# A nanobody against a helix-turn-helix regulator

The starting design is a nanobody modelled against a helix-turn-helix transcriptional regulator from Hyphomicrobiales. Every structure and binding outcome described here comes from computation, not from experiment.

Target sequence: MELEIAAGMFDALGNPTRLRILHHLANAGEQGMPVGALQAEIGIPNSTLSHHLAKLANVGLVSQERRATTLVCRIVGETLSTLSTYLANPRPKAG

Starting nanobody: EVQLVESGGGLVQPGGSLRLSCAASGRIFFILRMGWYRQAPGKGRELVAGINISDGTIGYADSVKGRFTISRDNAKNTLYLQMNSLRPEDTAVYYCAFRLLVKEGGPVPLKEYWGQGTLVTVSS

Folding the sequences together gives this model.
Amino acid sequence: MELEIAAGMFDALGNPTRLRILHHLANAGEQGMPVGALQAEIGIPNSTLSHHLAKLANVGLVSQERRATTLVCRIVGETLSTLSTYLANPRPKAG
Amino acid sequence: EVQLVESGGGLVQPGGSLRLSCAASGRIFFILRMGWYRQAPGKGRELVAGINISDGTIGYADSVKGRFTISRDNAKNTLYLQMNSLRPEDTAVYYCAFRLLVKEGGPVPLKEYWGQGTLVTVSS
């Protein structure tokens, strides 16, 4: 993982509200949860939640999928796993 | 948009070797997984070999272990498959596929891209 990409992902995670969002989405598992349910758990205005979700989505940590009238939010597990491995191995692997 | 282009297929005798390449180009944010798949006539598409970028793990189908080697060049977004000791049952169209985050000017959605395929024929 390139340094600039990893730094952008950590910057997106460097916020208590966004970490709480990730915690709830992790507990929801692969199916994720509707944005309305997430809002209820976090307790912030819709526009503020939408802003935080965009910051996470702009680095590929979260996805949002429209299902009829519902917007479903999920962790992108592959992105999170890659970032976790990067943090655990601070030296880049030989290509 | 992202494109994958395979090359290196052809006709080879049993016991021969071929090296496949797959070059990715376009608006790539980050590649998460890379793989080679094949589809023989009248059969479904099967995974041949794959790389999980998150931990660098490599997996092979049992039928190719010890004969095929998957590798990559991160600087060029290029995936390789070295195929040795080829057998007639390896005859198939070989496809590369990447799971990657795509640059779209805002969100970077996770998408899967496939090449158009390269034919490998192993025949005496």

Numbering runs sequentially along each chain and follows no antibody scheme.

The binder sits on a largely helical surface. In CDR1, F29 lies against the target's I5 and V59, F30 against M1, I5 and T82, and L32 against E78. In CDR2, S54 rests on the target's S81 and T82 and makes a backbone hydrogen bond to T85. In CDR3, R99 forms a salt bridge with the target's E78, L101 covers G60, and V108 meets N58 and V59 while hydrogen-bonding to A57, backbone to backbone.

Each step is compared with the template, the best design up to that point.

## S54P/R99S

When S54P/R99S is applied, contact with the target should weaken. The variant has no dependable pose. Serine at 99 cannot replace the salt bridge to the target's E78, and proline constrains the CDR2 backbone beside T85. Either could be responsible, and the starting design remains the template.

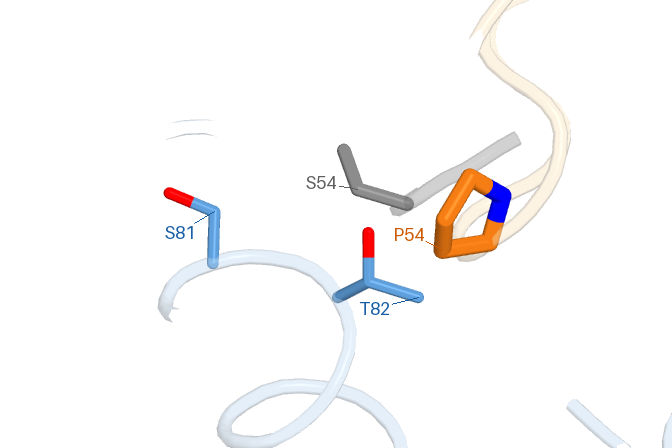
S54P laid onto the template's pose near the target's S81 and T82, with the old side chain gray, the new one orange and target residues blue. Only one of the repeated predictions is pictured each time, with dashes for its possible hydrogen bonds; a bond that most other predictions lack is treated as absent in the text.

## F30V/N52R

The F30V/N52R variant is thought to leave this binder better able to bind the target. In CDR1, the smaller valine keeps the target's I5 but gives up M1 and T82. Position 52 in CDR2 makes no lasting contact as either asparagine or arginine. These contacts do not explain the gain. Both substitutions enter the template.

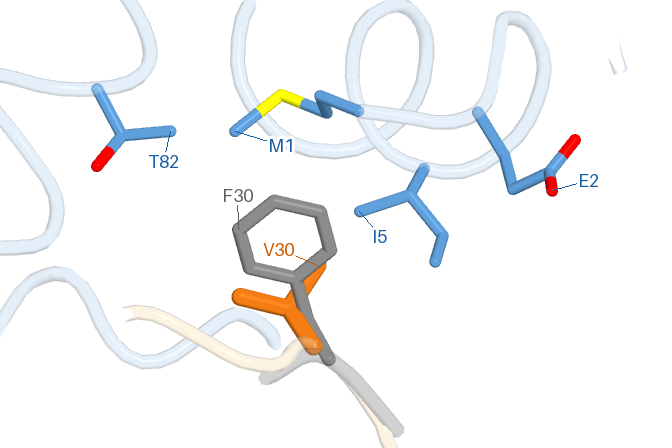
F30V beside the target's M1, I5 and T82.

## S54A/V108Y

S54A/V108Y: a much worse binder, by prediction. No reliable pose emerges. Alanine removes a hydroxyl near the target's T82, while tyrosine puts a large ring where valine fitted against N58 and V59. Crowding is a possible cause, and the template stays.

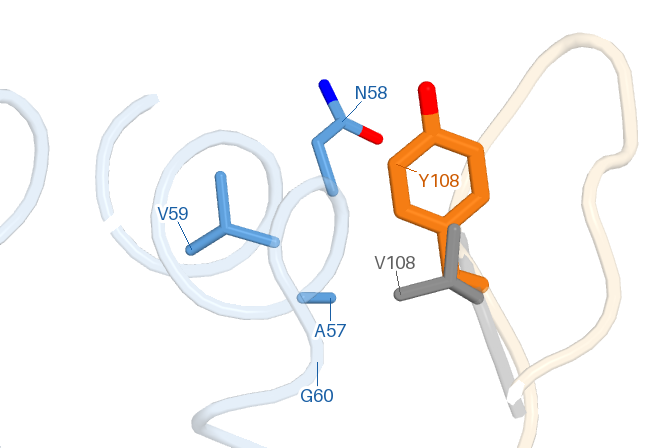
V108Y near the target's A57, N58 and V59.

## K103Y/P107R/V108Y

With K103Y/P107R/V108Y applied, contact with the target should weaken sharply. In the template, K103 has no regular partner and P107 only grazes the target's A57 and N58. The variant, with its remodelled CDR3, cannot be placed with confidence. Tyrosine at 108 is shared with the previous step, which casts suspicion on it in this setting. Nothing is carried forward.

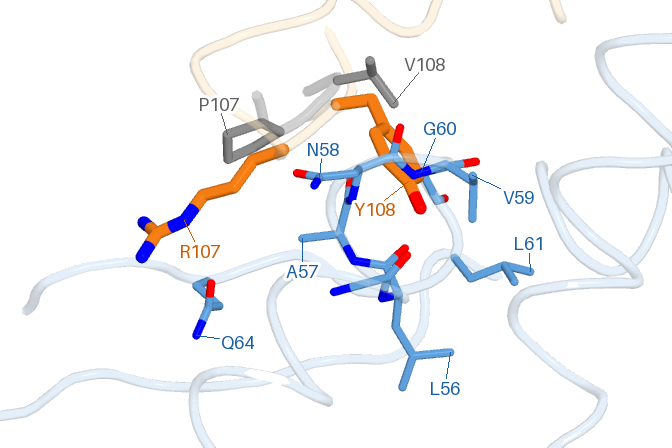
V108Y and P107R laid onto the template's pose near the target's A57, N58 and V59.

## S54A/L100M/V108Y

The S54A/L100M/V108Y variant is expected to be far less able to bind the target. L100 in CDR3 has no stable contact with the target, and changing it to methionine does not rescue S54A/V108Y. The pose is again uncertain, and the template is kept.

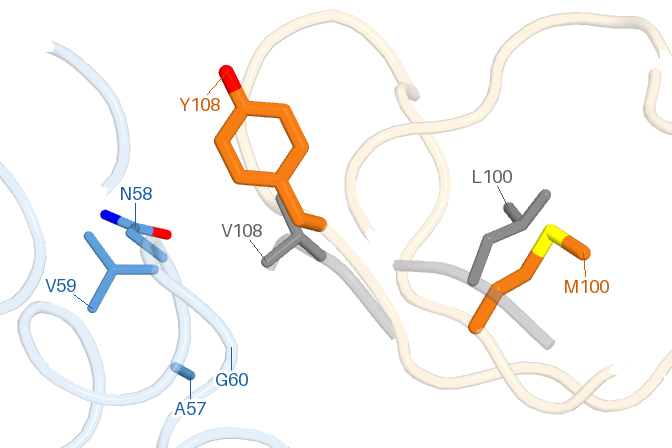
V108Y and L100M with the target's A57 to G60.

## F29A/T57S/V108Y

F29A/T57S/V108Y: a much better binder, according to the model. The pose shifts. Y108 now lies against the target's I5, M9 and V59, hydrogen-bonds to the backbone of I5 and M9, and pairs its own backbone with N58 in place of A57. Tyrosine suits such a site, offering a ring to nonpolar side chains and a hydroxyl to the main chain.

The binder's A29 keeps the target's I5 but releases V59, and CDR2 position 57 stays out of contact. Elsewhere, K103 gains a salt bridge to the target's E2 and P107 settles on N58, while V30 leaves I5 and S54 leaves T82.

F29 had occupied the same I5 and V59 surface that Y108 now uses, so shrinking it probably makes room for the tyrosine. That would account for the earlier V108Y results, although no variant separates F29A from T57S. All three substitutions join the template.

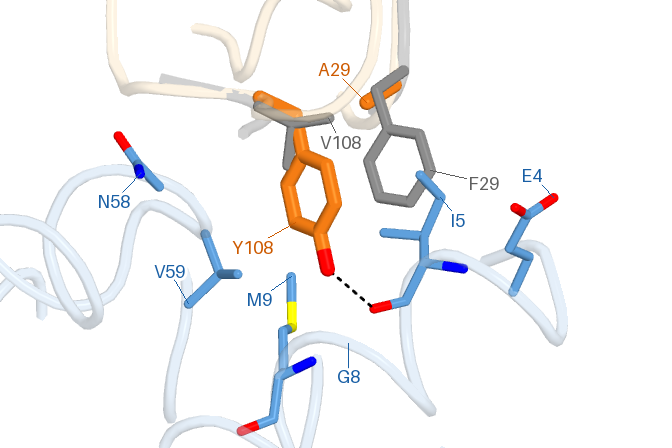
V108Y and F29A near the target's I5, M9, N58 and V59, with the old binder laid onto the new pose.

## R52L/L101T

When R52L/L101T is applied, contact with the target should weaken greatly. The binder's R52 had only brushed the target's E78, while L101 covered G60. Glycine leaves an open surface that leucine can reach and the shorter, more polar threonine may not, though the lost charge at 52 could also matter. No convincing pose results, and the template stands.

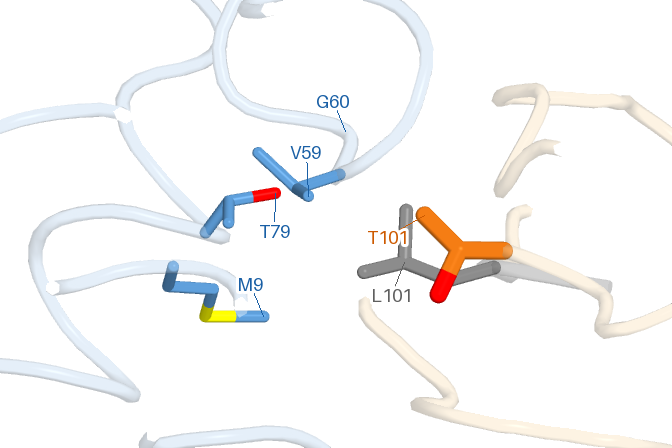
L101T laid onto the template's pose near the target's M9, V59, G60 and T79.

## L101I/P107K

The L101I/P107K variant is thought to leave the binder far less able to bind. Its position on the target is unresolved. Isoleucine is as nonpolar as leucine but branches closer to the backbone, which may spoil the fit over the target's G60. Lysine also removes the rigid proline that rested on N58. Neither change is kept.

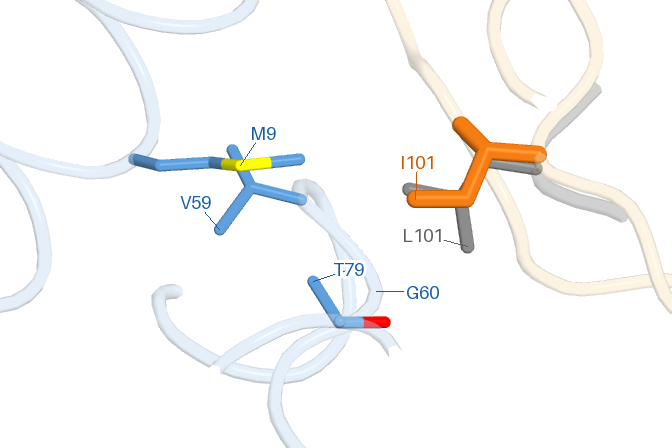
L101I near the target's V59, G60 and T79.

## R33S/R99N

R33S/R99N: a much worse predicted binder. In the template, R33 of CDR1 and R99 of CDR3 both form salt bridges with the target's E78. Their short, neutral replacements cannot balance that charge, which plausibly explains why no firm pose is found. The template keeps its arginines.

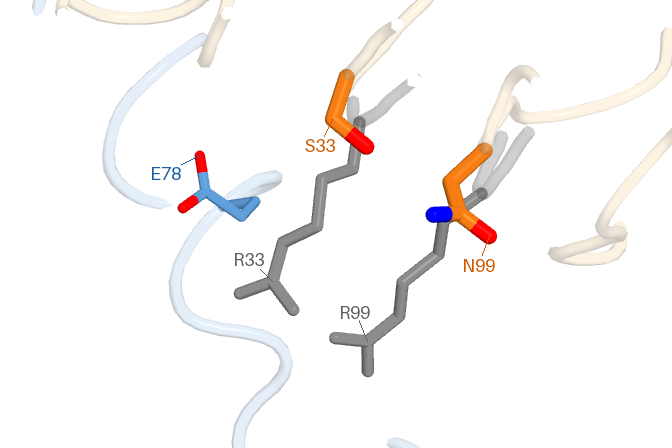
R99N and R33S beside the target's E78.

## R99F/L101I/Y108M

With R99F/L101I/Y108M, contact with the target should become far weaker. Phenylalanine cannot pair with the charge on the target's E78, isoleucine reshapes the cover over G60, and methionine lacks the hydroxyl that tyrosine offers to the backbone of I5 and M9. With no trustworthy pose, these effects cannot be separated. The template is unchanged.

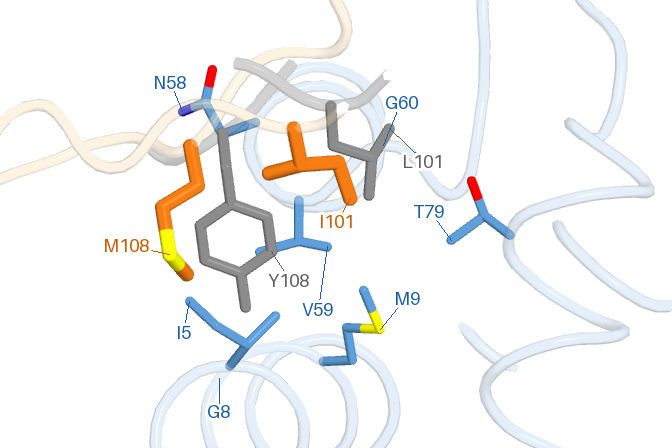
Y108M and L101I near the target's I5, M9, V59 and G60.

## R52N/L101M/L110P

The R52N/L101M/L110P variant is predicted to be much less able to bind the target. It finds no settled pose. Asparagine removes a charge near the target's E78, and methionine puts a more flexible chain over G60. Proline replaces the leucine resting on the target's V76 and may distort CDR3. The template is retained.

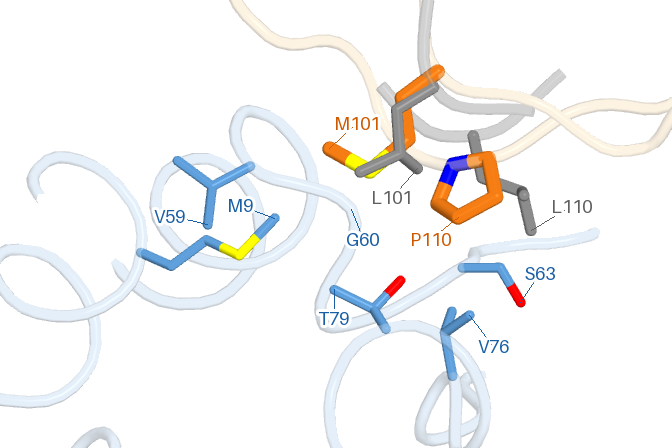
L101M and L110P laid onto the template's pose near the target's G60, S63 and V76.

## R33S/S54P/L101R

R33S/S54P/L101R: a far worse binder in the computation. The variant removes the R33 salt bridge to the target's E78, stiffens CDR2 beside S81, and brings a charge to the uncharged surface at G60. Any of these could explain the lack of a reliable pose, and none is adopted.

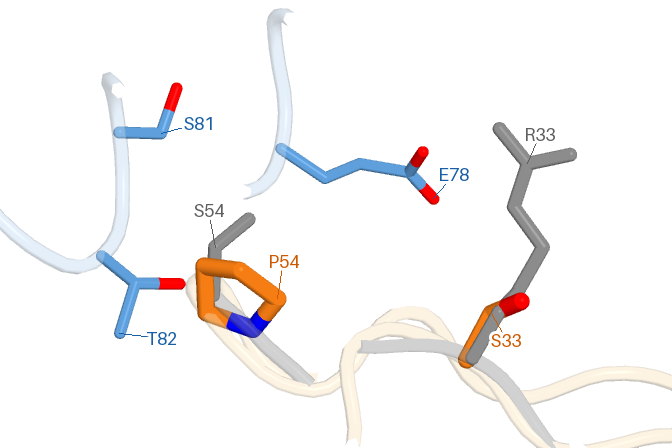
S54P and R33S laid onto the template's pose near the target's E78, S81 and T82.

## K103Y/P107R/L110V

When K103Y/P107R/L110V is applied, contact with the target should strengthen. V110 keeps the target's V76 and adds S63 on a strand, and R107 rests on N58 as proline did. Y103 gives up the salt bridge to the target's E2 and only skims I5. In CDR1, V30 takes over from A29 against I5.

A compact valine may seat this end of CDR3 more closely, but its contribution is not isolated. K103Y and P107R also appeared in an earlier, much poorer variant, so their effect evidently depends on the surrounding residues. All three pass into the template.

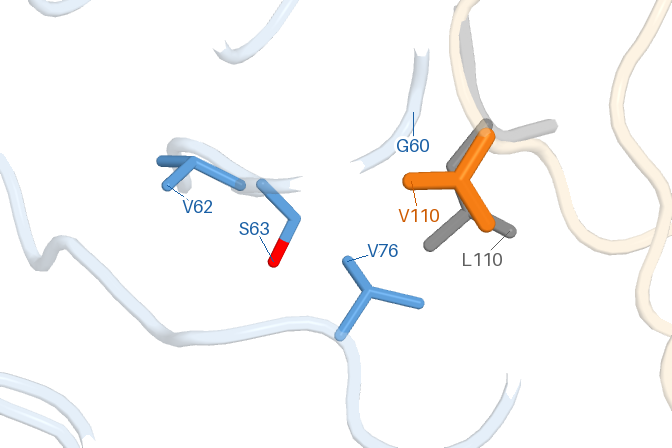
L110V beside the target's V62, S63 and V76.

## R33Y/S54L/R107N

The R33Y/S54L/R107N variant is thought to leave the binder much less able to bind. Its placement is uncertain. Tyrosine cannot maintain the R33 salt bridge to the target's E78, leucine may crowd S81 and T82, and asparagine shortens the side chain lying on N58. The template stays as it is.

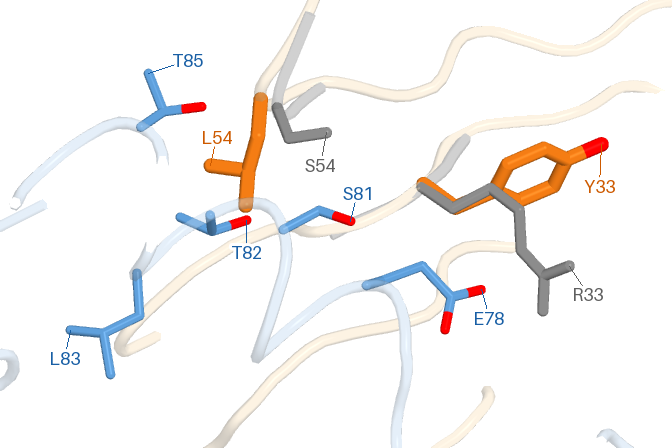
S54L and R33Y laid onto the template's pose near the target's E78, S81 and T82.

## A29G/L101Y/P109F

A29G/L101Y/P109F: a much worse binder, as modelled. In the template, A29 lightly touches the target's I5, and P109 skirts A57, N58 and G60. Rings at both 101 and 109 may overfill the space around G60, while glycine could loosen CDR1. No dependable pose appears, and the changes are dropped.

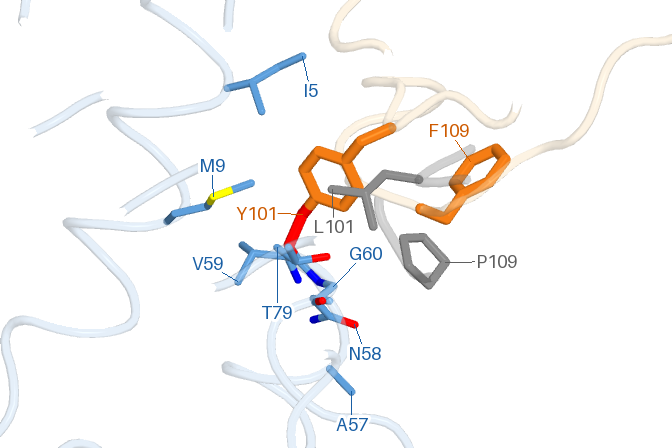
L101Y and P109F near the target's A57 to G60.

## L32V/S54N/Y108R

When L32V/S54N/Y108R is applied, contact with the target should weaken markedly. Valine shortens the side chain lying against the target's E78, and asparagine adds bulk at S81 and T82. Arginine brings a charge to the nonpolar I5, M9 and V59, probably a poor match. The pose is unresolved, and the template holds.

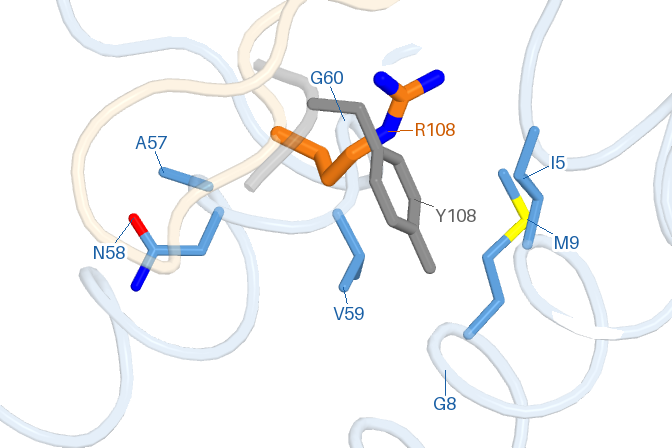
Y108R laid onto the template's pose near the target's I5, M9 and V59.

## R99K/L101M/V110L

The R99K/L101M/V110L variant is expected to be far less able to bind the target. K99 keeps the positive charge but makes no lasting contact, whereas arginine both lay against the target's E78 and formed a salt bridge with it. M101 reaches the target's M9 and T79 as well as G60, and L110 keeps V76 but loses S63. The binder's R52 moves onto E78, and S54 leaves S81.

The added contacts do not compensate. Arginine's broad guanidinium group may engage the carboxylate in a way that lysine cannot, though the other substitutions could contribute. The template is kept.

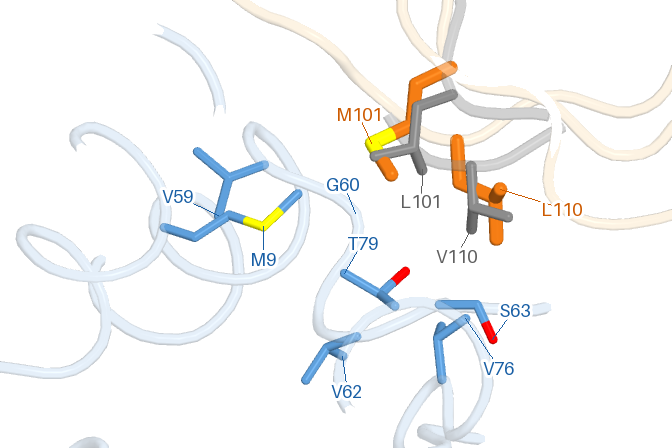
V110L and L101M near the target's M9, G60, S63, V76 and T79.

## S54A/Y103R/Y108L

S54A/Y103R/Y108L: essentially no change in predicted binding. L108 keeps the target's I5, V59 and the backbone bond to N58, and adds a backbone bond to G60, but loses M9 and the hydrogen bond to I5. R103 trades a glancing contact with I5 for a salt bridge to the target's E2. A54 keeps S81, loses T82 and makes a backbone hydrogen bond to T85. The binder's V30 gains M1, while V110 loses S63.

Gains and losses may cancel, and tyrosine at 108 appears replaceable in this combination. The template remains in place.

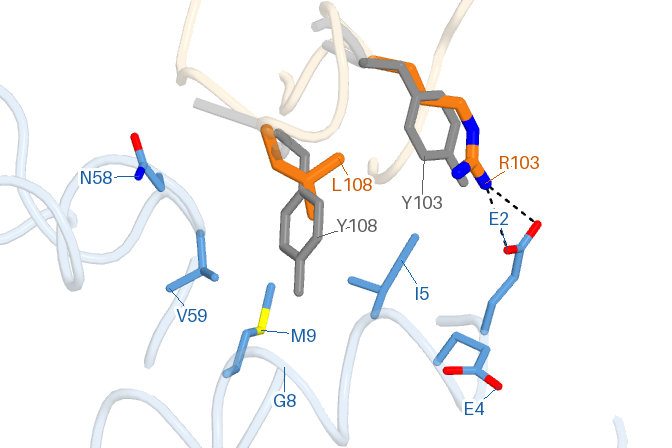
Y108L and Y103R near the target's E2, I5, M9 and V59.

## The resulting design

The best design overall is the template formed at the K103Y/P107R/L110V step, which also carries F29A, F30V, N52R, T57S and V108Y. It is predicted to bind far better than the starting design, with moderate confidence in the modelled interface.

Final nanobody: EVQLVESGGGLVQPGGSLRLSCAASGRIAVILRMGWYRQAPGKGRELVAGIRISDGSIGYADSVKGRFTISRDNAKNTLYLQMNSLRPEDTAVYYCAFRLLVYEGGRYPVKEYWGQGTLVTVSS

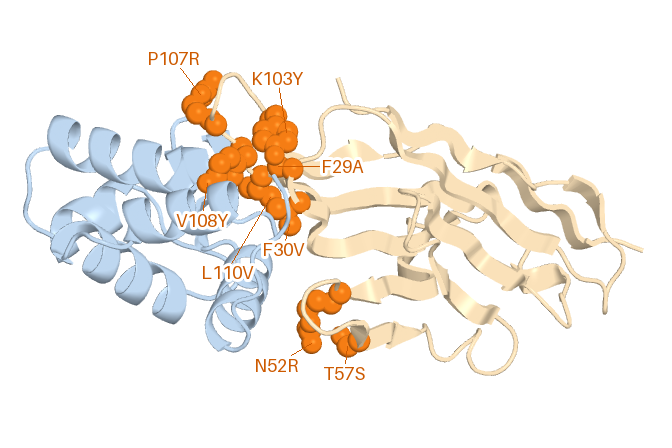
The whole final complex, with the target pale blue, the binder pale orange and side chains that differ from the start as orange spheres.

## What this target wants from a binder

At the target's E78, the predictions favor arginines at binder positions 33 and 99, with L32 alongside. Every variant replacing either arginine fares worse, even with lysine at 99, although each carries other changes too.

On the nonpolar patch of I5, M9 and V59, they favor tyrosine at binder position 108, with a backbone bond to the target's N58 and small residues at 29 and 30. Leucine at 108 does about as well in one combination, while the variants with methionine or arginine do poorly.

Over the target's G60, they favor leucine at 101, since no variant with another residue there matches its template. Toward the edges, they favor valine at 110 against the target's S63 and V76, accept arginine at 107 against N58, and prefer serine or alanine at 54 beside S81.

The changes to avoid, on these predictions, are removing the arginines at E78, placing charge on the nonpolar surfaces, introducing proline at 54 or 110, and putting tyrosine at 108 while phenylalanine still occupies 29.